Engineer: What surface does the binder cover on this lipocalin/cytosolic fatty-acid binding domain-containing protein from Bruchini?

Analyst: A largely hydrophobic patch of helices and loops with polar edges. All structures and outcomes here are computed rather than measured, so real binding may differ.

Engineer: The target is: MLPILYALLCTLFAASIKADQCAVIEPRYWIFEGVIIAAQKTWYTQQQYGAATIISTKCYSIGFYLQDYSLIHNEFDAPYRYYDERNKMQAINIRSYIIGNKAKYYIVVNNKELVLTLIAANWHWLAFYGCQEGKGAVIIMTSQKTRNERLIAEATEAARKVVRLPLHSKDMHCDSTDL

The starting 94-residue minibinder, our first baseline, is: MLSDKDYEIEEAEFEFEKDGKVFKASKEIKIPKKKEGKKQLNKSLALLGIYFADALKQAGYKLNDKDADKFLKKIKKLVKKILKKYEKLVKKNQ

Is the binder mutant Lys43→Leu + Ala68→Ser + Lys76→Ile better?

Analyst: No, it is predicted to be far poorer. Originally Lys43 rests on target Leu66 and Gln67, Ala68 meets target Trp30, and Lys76 hydrogen-bonds to target Asn74. The mutant cannot be placed reliably, and no single replacement can be blamed.

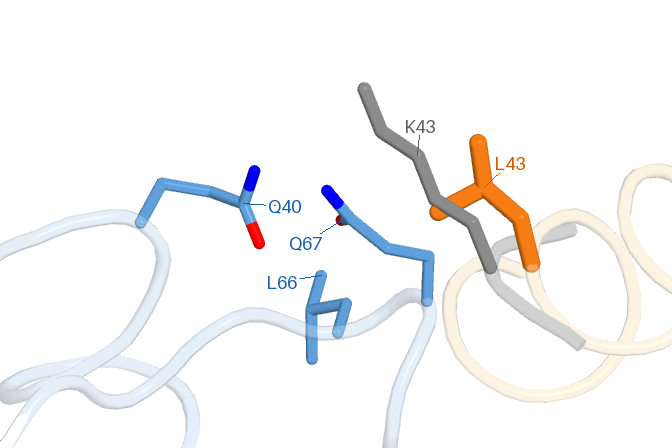
Lys43→Leu near target Gln40, Leu66 and Gln67, with the old side chain gray, the new one orange and target residues blue. Dashes in these pictures mark polar contacts in a single prediction; the text counts only contacts that most of the models share.

Engineer: Is binding preserved with Asn42→Leu + Ala46→Trp + Ala68→Leu?

Analyst: No, predicted binding falls sharply. The original residues touch target Gln67, Leu66, Tyr69 and Trp30. Enlarging both alanines might crowd the interface, but the mutant's placement is too uncertain to tell.

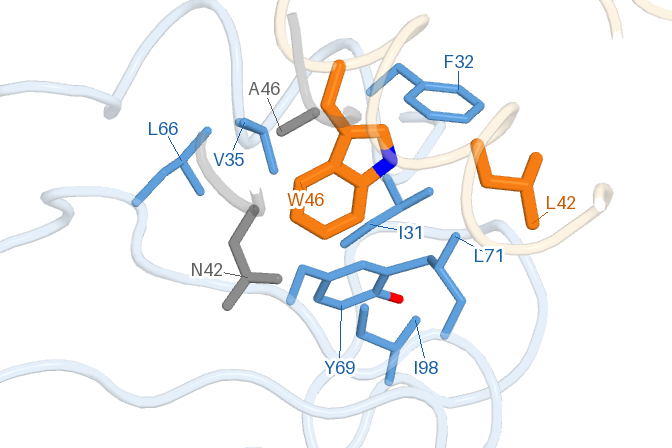
Ala46→Trp and Asn42→Leu near target Phe32, Val35, Leu66 and Tyr69.

Engineer: Better, worse or a tie for Leu72→Met?

Analyst: Far better in the prediction, so it becomes the baseline. Both side chains lie against target Phe32 and Asn101. Flexible, unbranched methionine may fit between them more comfortably, though the unchanged partners don't explain the gain.

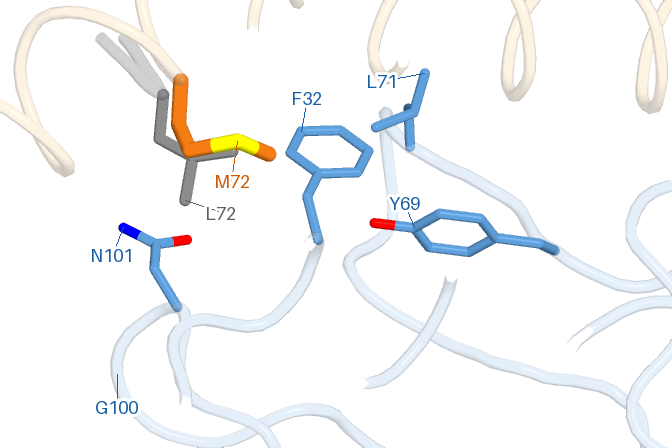
Leu72→Met near target Phe32, Leu71 and Asn101.

Engineer: Up, down or flat after Lys43→Gln + Ala46→Met + Asp54→Phe?

Analyst: Predicted binding goes up, and all three carry forward. In the binder's first helix, Met46 keeps alanine's contacts with target Leu66 and Tyr69 and adds Phe32, Val35 and Leu71, while binder Ile50 leaves Leu66. Gln43 keeps lysine's partners, and position 54 has no consistent contact either way. Filling hydrophobic space plausibly helps, but the credit belongs to the set.

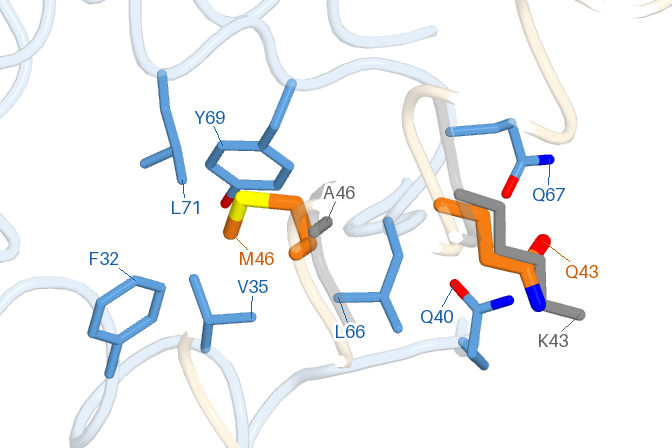
Ala46→Met and Lys43→Gln near target Phe32, Val35, Leu66, Gln67 and Tyr69.

Engineer: How does Gln43→Arg change affinity?

Analyst: It is predicted to lower it. Arginine lies against target Leu66 and Gln67 just as glutamine does, so the contacts leave the loss unexplained.

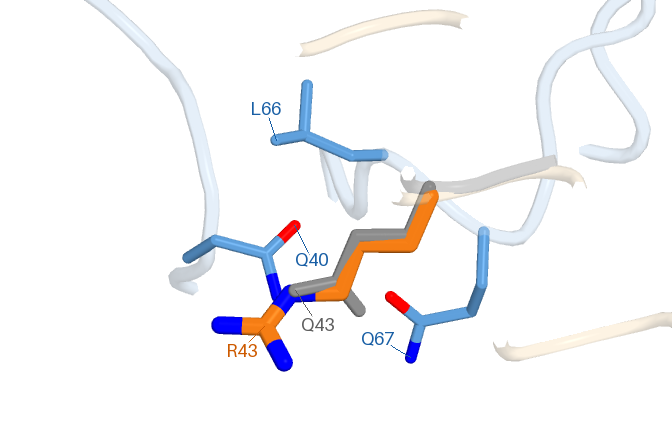
Gln43→Arg near target Gln40, Leu66 and Gln67.

Engineer: Does Leu45→Arg make a better binder?

Analyst: No, a far poorer one in the model. Leucine only grazes target Leu71, and arginine grazes Leu71 and Ile72. A charge may be costly beside these hydrophobic residues, or may disturb the binder's own packing.

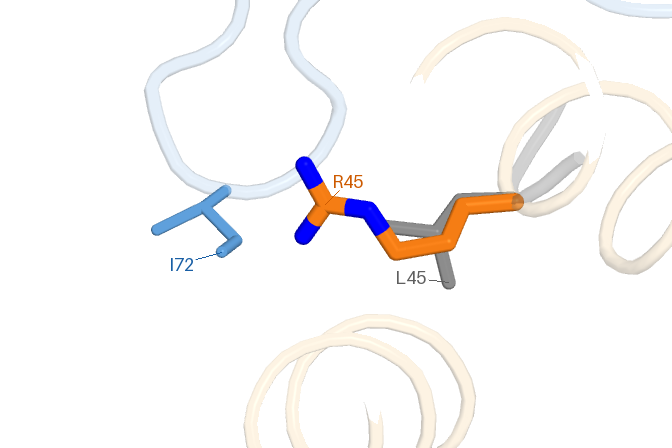
Leu45→Arg near target Ile72.

Engineer: Does binding hold with Asn64→His + Phe71→Arg + Leu83→Lys?

Analyst: No, it is predicted to weaken. His64, in a binder loop, settles against target Trp30 and hydrogen-bonds to Glu33, and Lys83 still meets target Ile72. But Arg71 loses phenylalanine's contact with target Phe32. Binder Asn42 also loses a hydrogen bond and Asp65 a salt bridge, so the losses may outweigh the new bond.

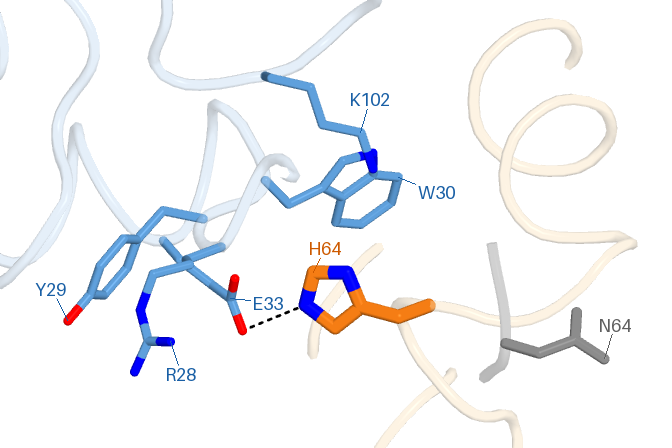
Asn64→His near target Trp30, Glu33 and Lys102.

Engineer: How would you tag Ala53→Tyr?

Analyst: Better, as predicted, and it joins the baseline. Alanine scarcely reaches target Phe32, whereas tyrosine lies against Phe32 and Glu33 and hydrogen-bonds to the latter. Binder Phe54 now meets Glu33 too. A ring with a hydroxyl seems well suited to this boundary between hydrophobic and charged surface.

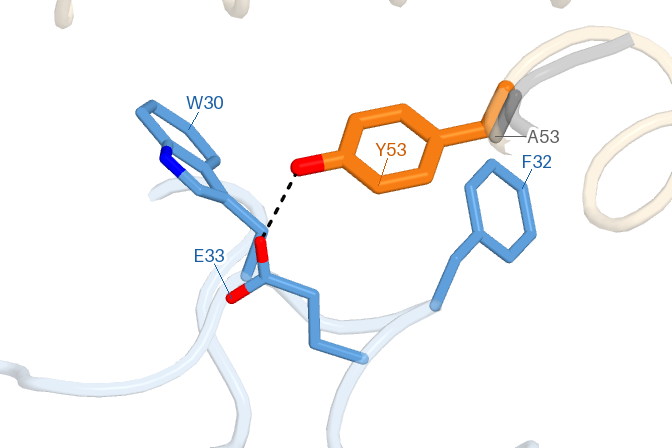
Ala53→Tyr near target Trp30, Phe32 and Glu33.

Engineer: Which way does binding go after Gly49→Val?

Analyst: Down, in the model. Glycine only brushes target Phe32. Valine gains target Leu71, but binder Met46 and Ile50 lose Phe32, and Phe54 loses Glu33. The added bulk probably wedges the first helix away.

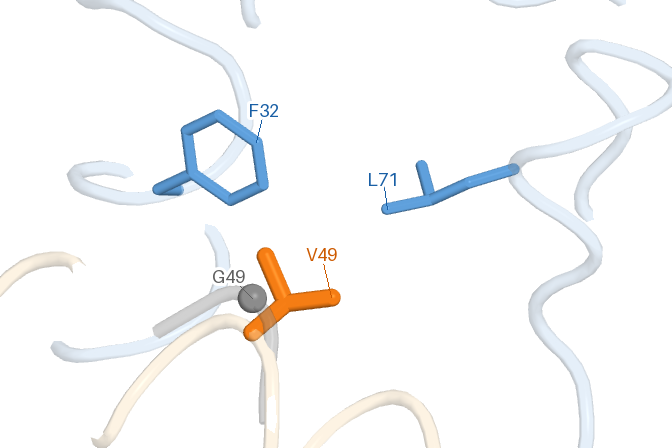
Gly49→Val near target Phe32 and Leu71.

Engineer: What does Leu45→Ile + Asp69→Ser + Phe71→Tyr do to affinity?

Analyst: Predicted affinity stays about level, so the baseline stands. Ile45 sits more firmly on target Leu71, Ser69 gives up aspartate's hydrogen bond to target Asn101, and Tyr71 keeps target Phe32. Gains and losses may cancel.

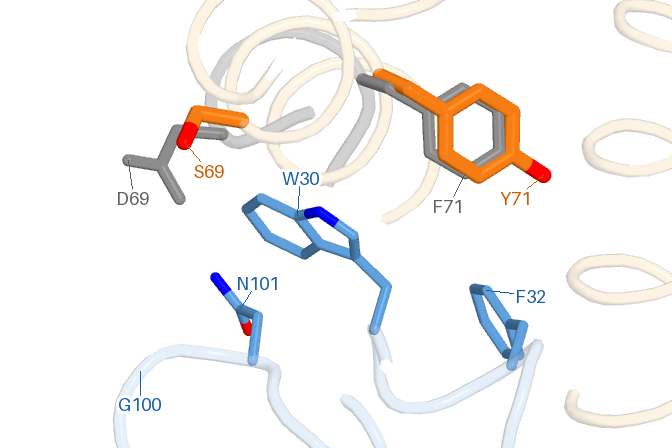
Asp69→Ser and Phe71→Tyr near target Trp30, Phe32 and Asn101.

Engineer: Is Gln43→Lys an improvement?

Analyst: No, they are predicted to be on par, and glutamine stays. Both touch target Leu66 and Gln67. This suggests the earlier gain owed little to Gln43, and that positive charge alone doesn't explain the drop with arginine.

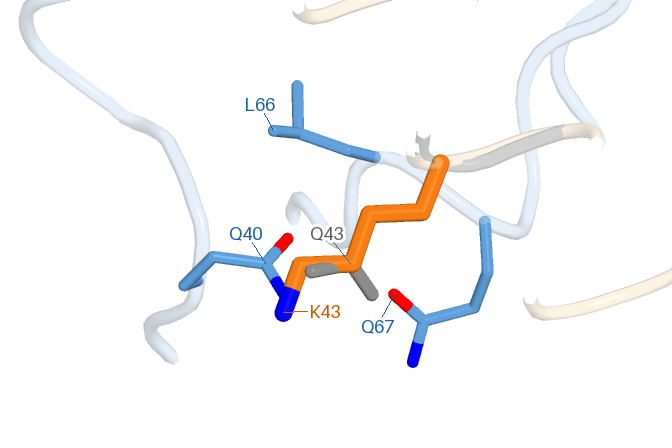
Gln43→Lys near target Gln40, Leu66 and Gln67.

Engineer: Is binding preserved with Asp65→Ile?

Analyst: No, it is expected to be reduced. Aspartate, in the binder's second helix, touches target Trp30 and forms a salt bridge with target Lys102. Isoleucine leaves Trp30 and, though still touching Lys102, cannot pair with its charge, which is the likely cost.

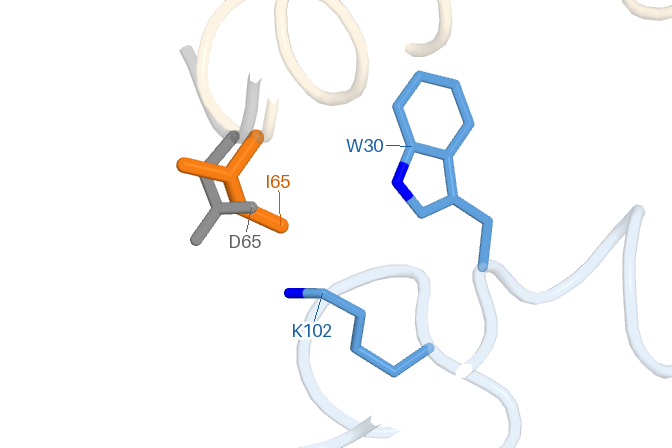
Asp65→Ile near target Trp30 and Lys102.

Engineer: Better, worse or a tie for Phe71→Tyr alone?

Analyst: A predicted tie, so phenylalanine stays. Either ring rests against target Phe32, and the hydroxyl appears to add nothing.

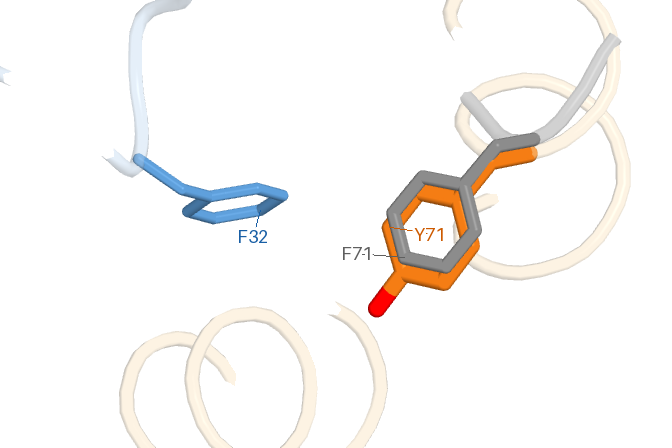
Phe71→Tyr near target Phe32.

Engineer: Up, down or flat after Ile50→Ala + Ala68→Asn + Val79→Ile?

Analyst: Flat in the prediction, leaving the baseline unchanged. Ala50 keeps target Phe32 but loses Ile36, Asn68 stays on target Trp30, and Ile79 adds target Leu71 to valine's contact with Ile72. Binder Met72 gains target Ile31 and Leu71, while Asp69 loses its hydrogen bond. Extra packing elsewhere may offset the smaller residue at 50.

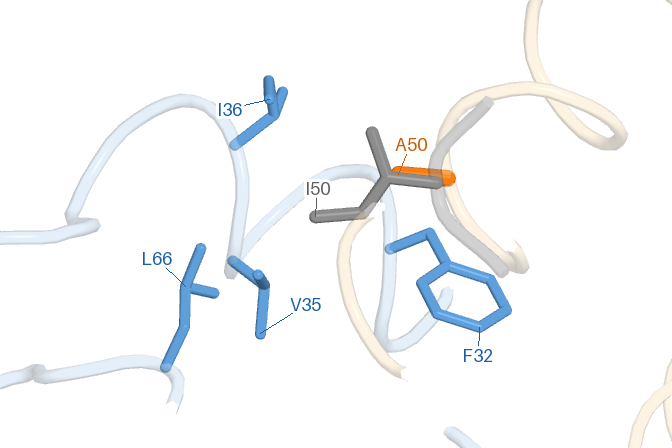
Ile50→Ala near target Phe32, Val35, Ile36 and Leu66.

Engineer: How does Asn42→Leu alone affect affinity?

Analyst: The model expects it to fall. Asparagine's amide hydrogen-bonds to the backbone of target Gln67. Leucine is similar in size and still touches Gln67, but cannot make that bond, which probably explains the drop.

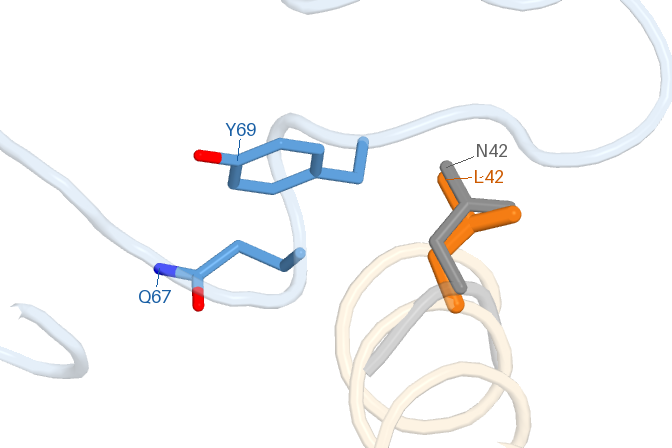
Asn42→Leu near target Gln67 and Tyr69.

Engineer: Does Met46→Ile give a better binder?

Analyst: No, it is predicted to be far poorer. Isoleucine keeps target Leu66, Tyr69 and Leu71 but loses Phe32 and Val35. Shorter and branched near the backbone, it apparently cannot span the patch as methionine does.

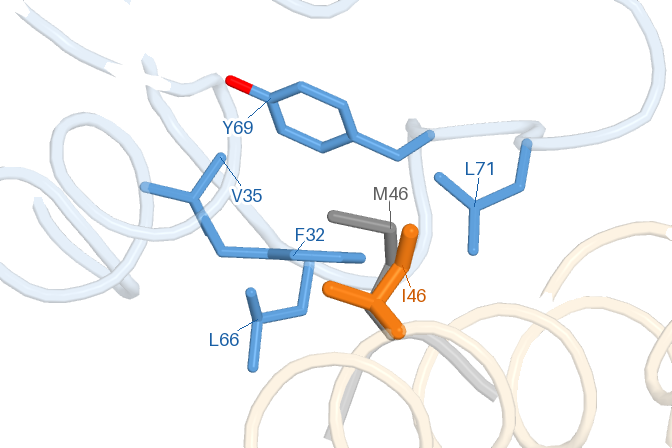
Met46→Ile near target Phe32, Val35, Leu66, Tyr69 and Leu71.

Engineer: Which design is best overall?

Analyst: The one carrying Lys43→Gln + Ala46→Met + Ala53→Tyr + Asp54→Phe + Leu72→Met. It is predicted to bind far better than the start, with a confidently modelled interface.

Its sequence is: MLSDKDYEIEEAEFEFEKDGKVFKASKEIKIPKKKEGKKQLNQSLMLLGIYFYFALKQAGYKLNDKDADKFMKKIKKLVKKILKKYEKLVKKNQ

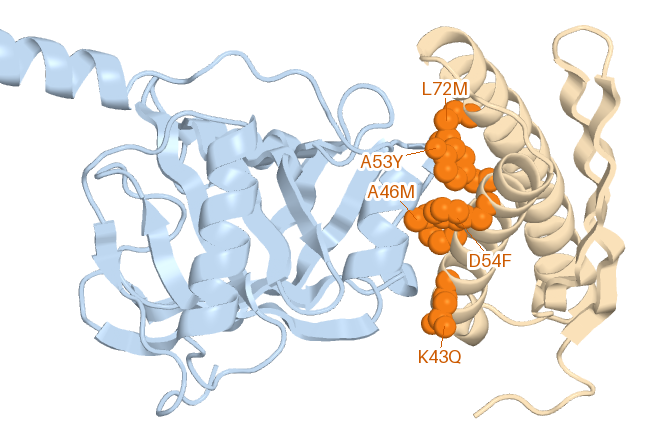
The final complex, with the target pale blue, the binder pale orange and side chains that differ from the start as orange spheres.

Engineer: So what does this target want from a binder?

Analyst: The predictions favor hydrophobic cover around target Phe32: flexible methionines at binder positions 46 and 72, an aromatic ring at 71, and a tyrosine at 53 that also bonds to target Glu33. At the edges they favor polar partners, with binder Asn42 for the backbone of target Gln67 and binder Asp65 for target Lys102. Binder position 43 accepts glutamine or lysine, and 49 seems best left as glycine.

They disfavor arginine at binder positions 43 and 45, valine at 49, isoleucine at 46, and hydrophobic replacements that remove the polar bonds at 42 and 65.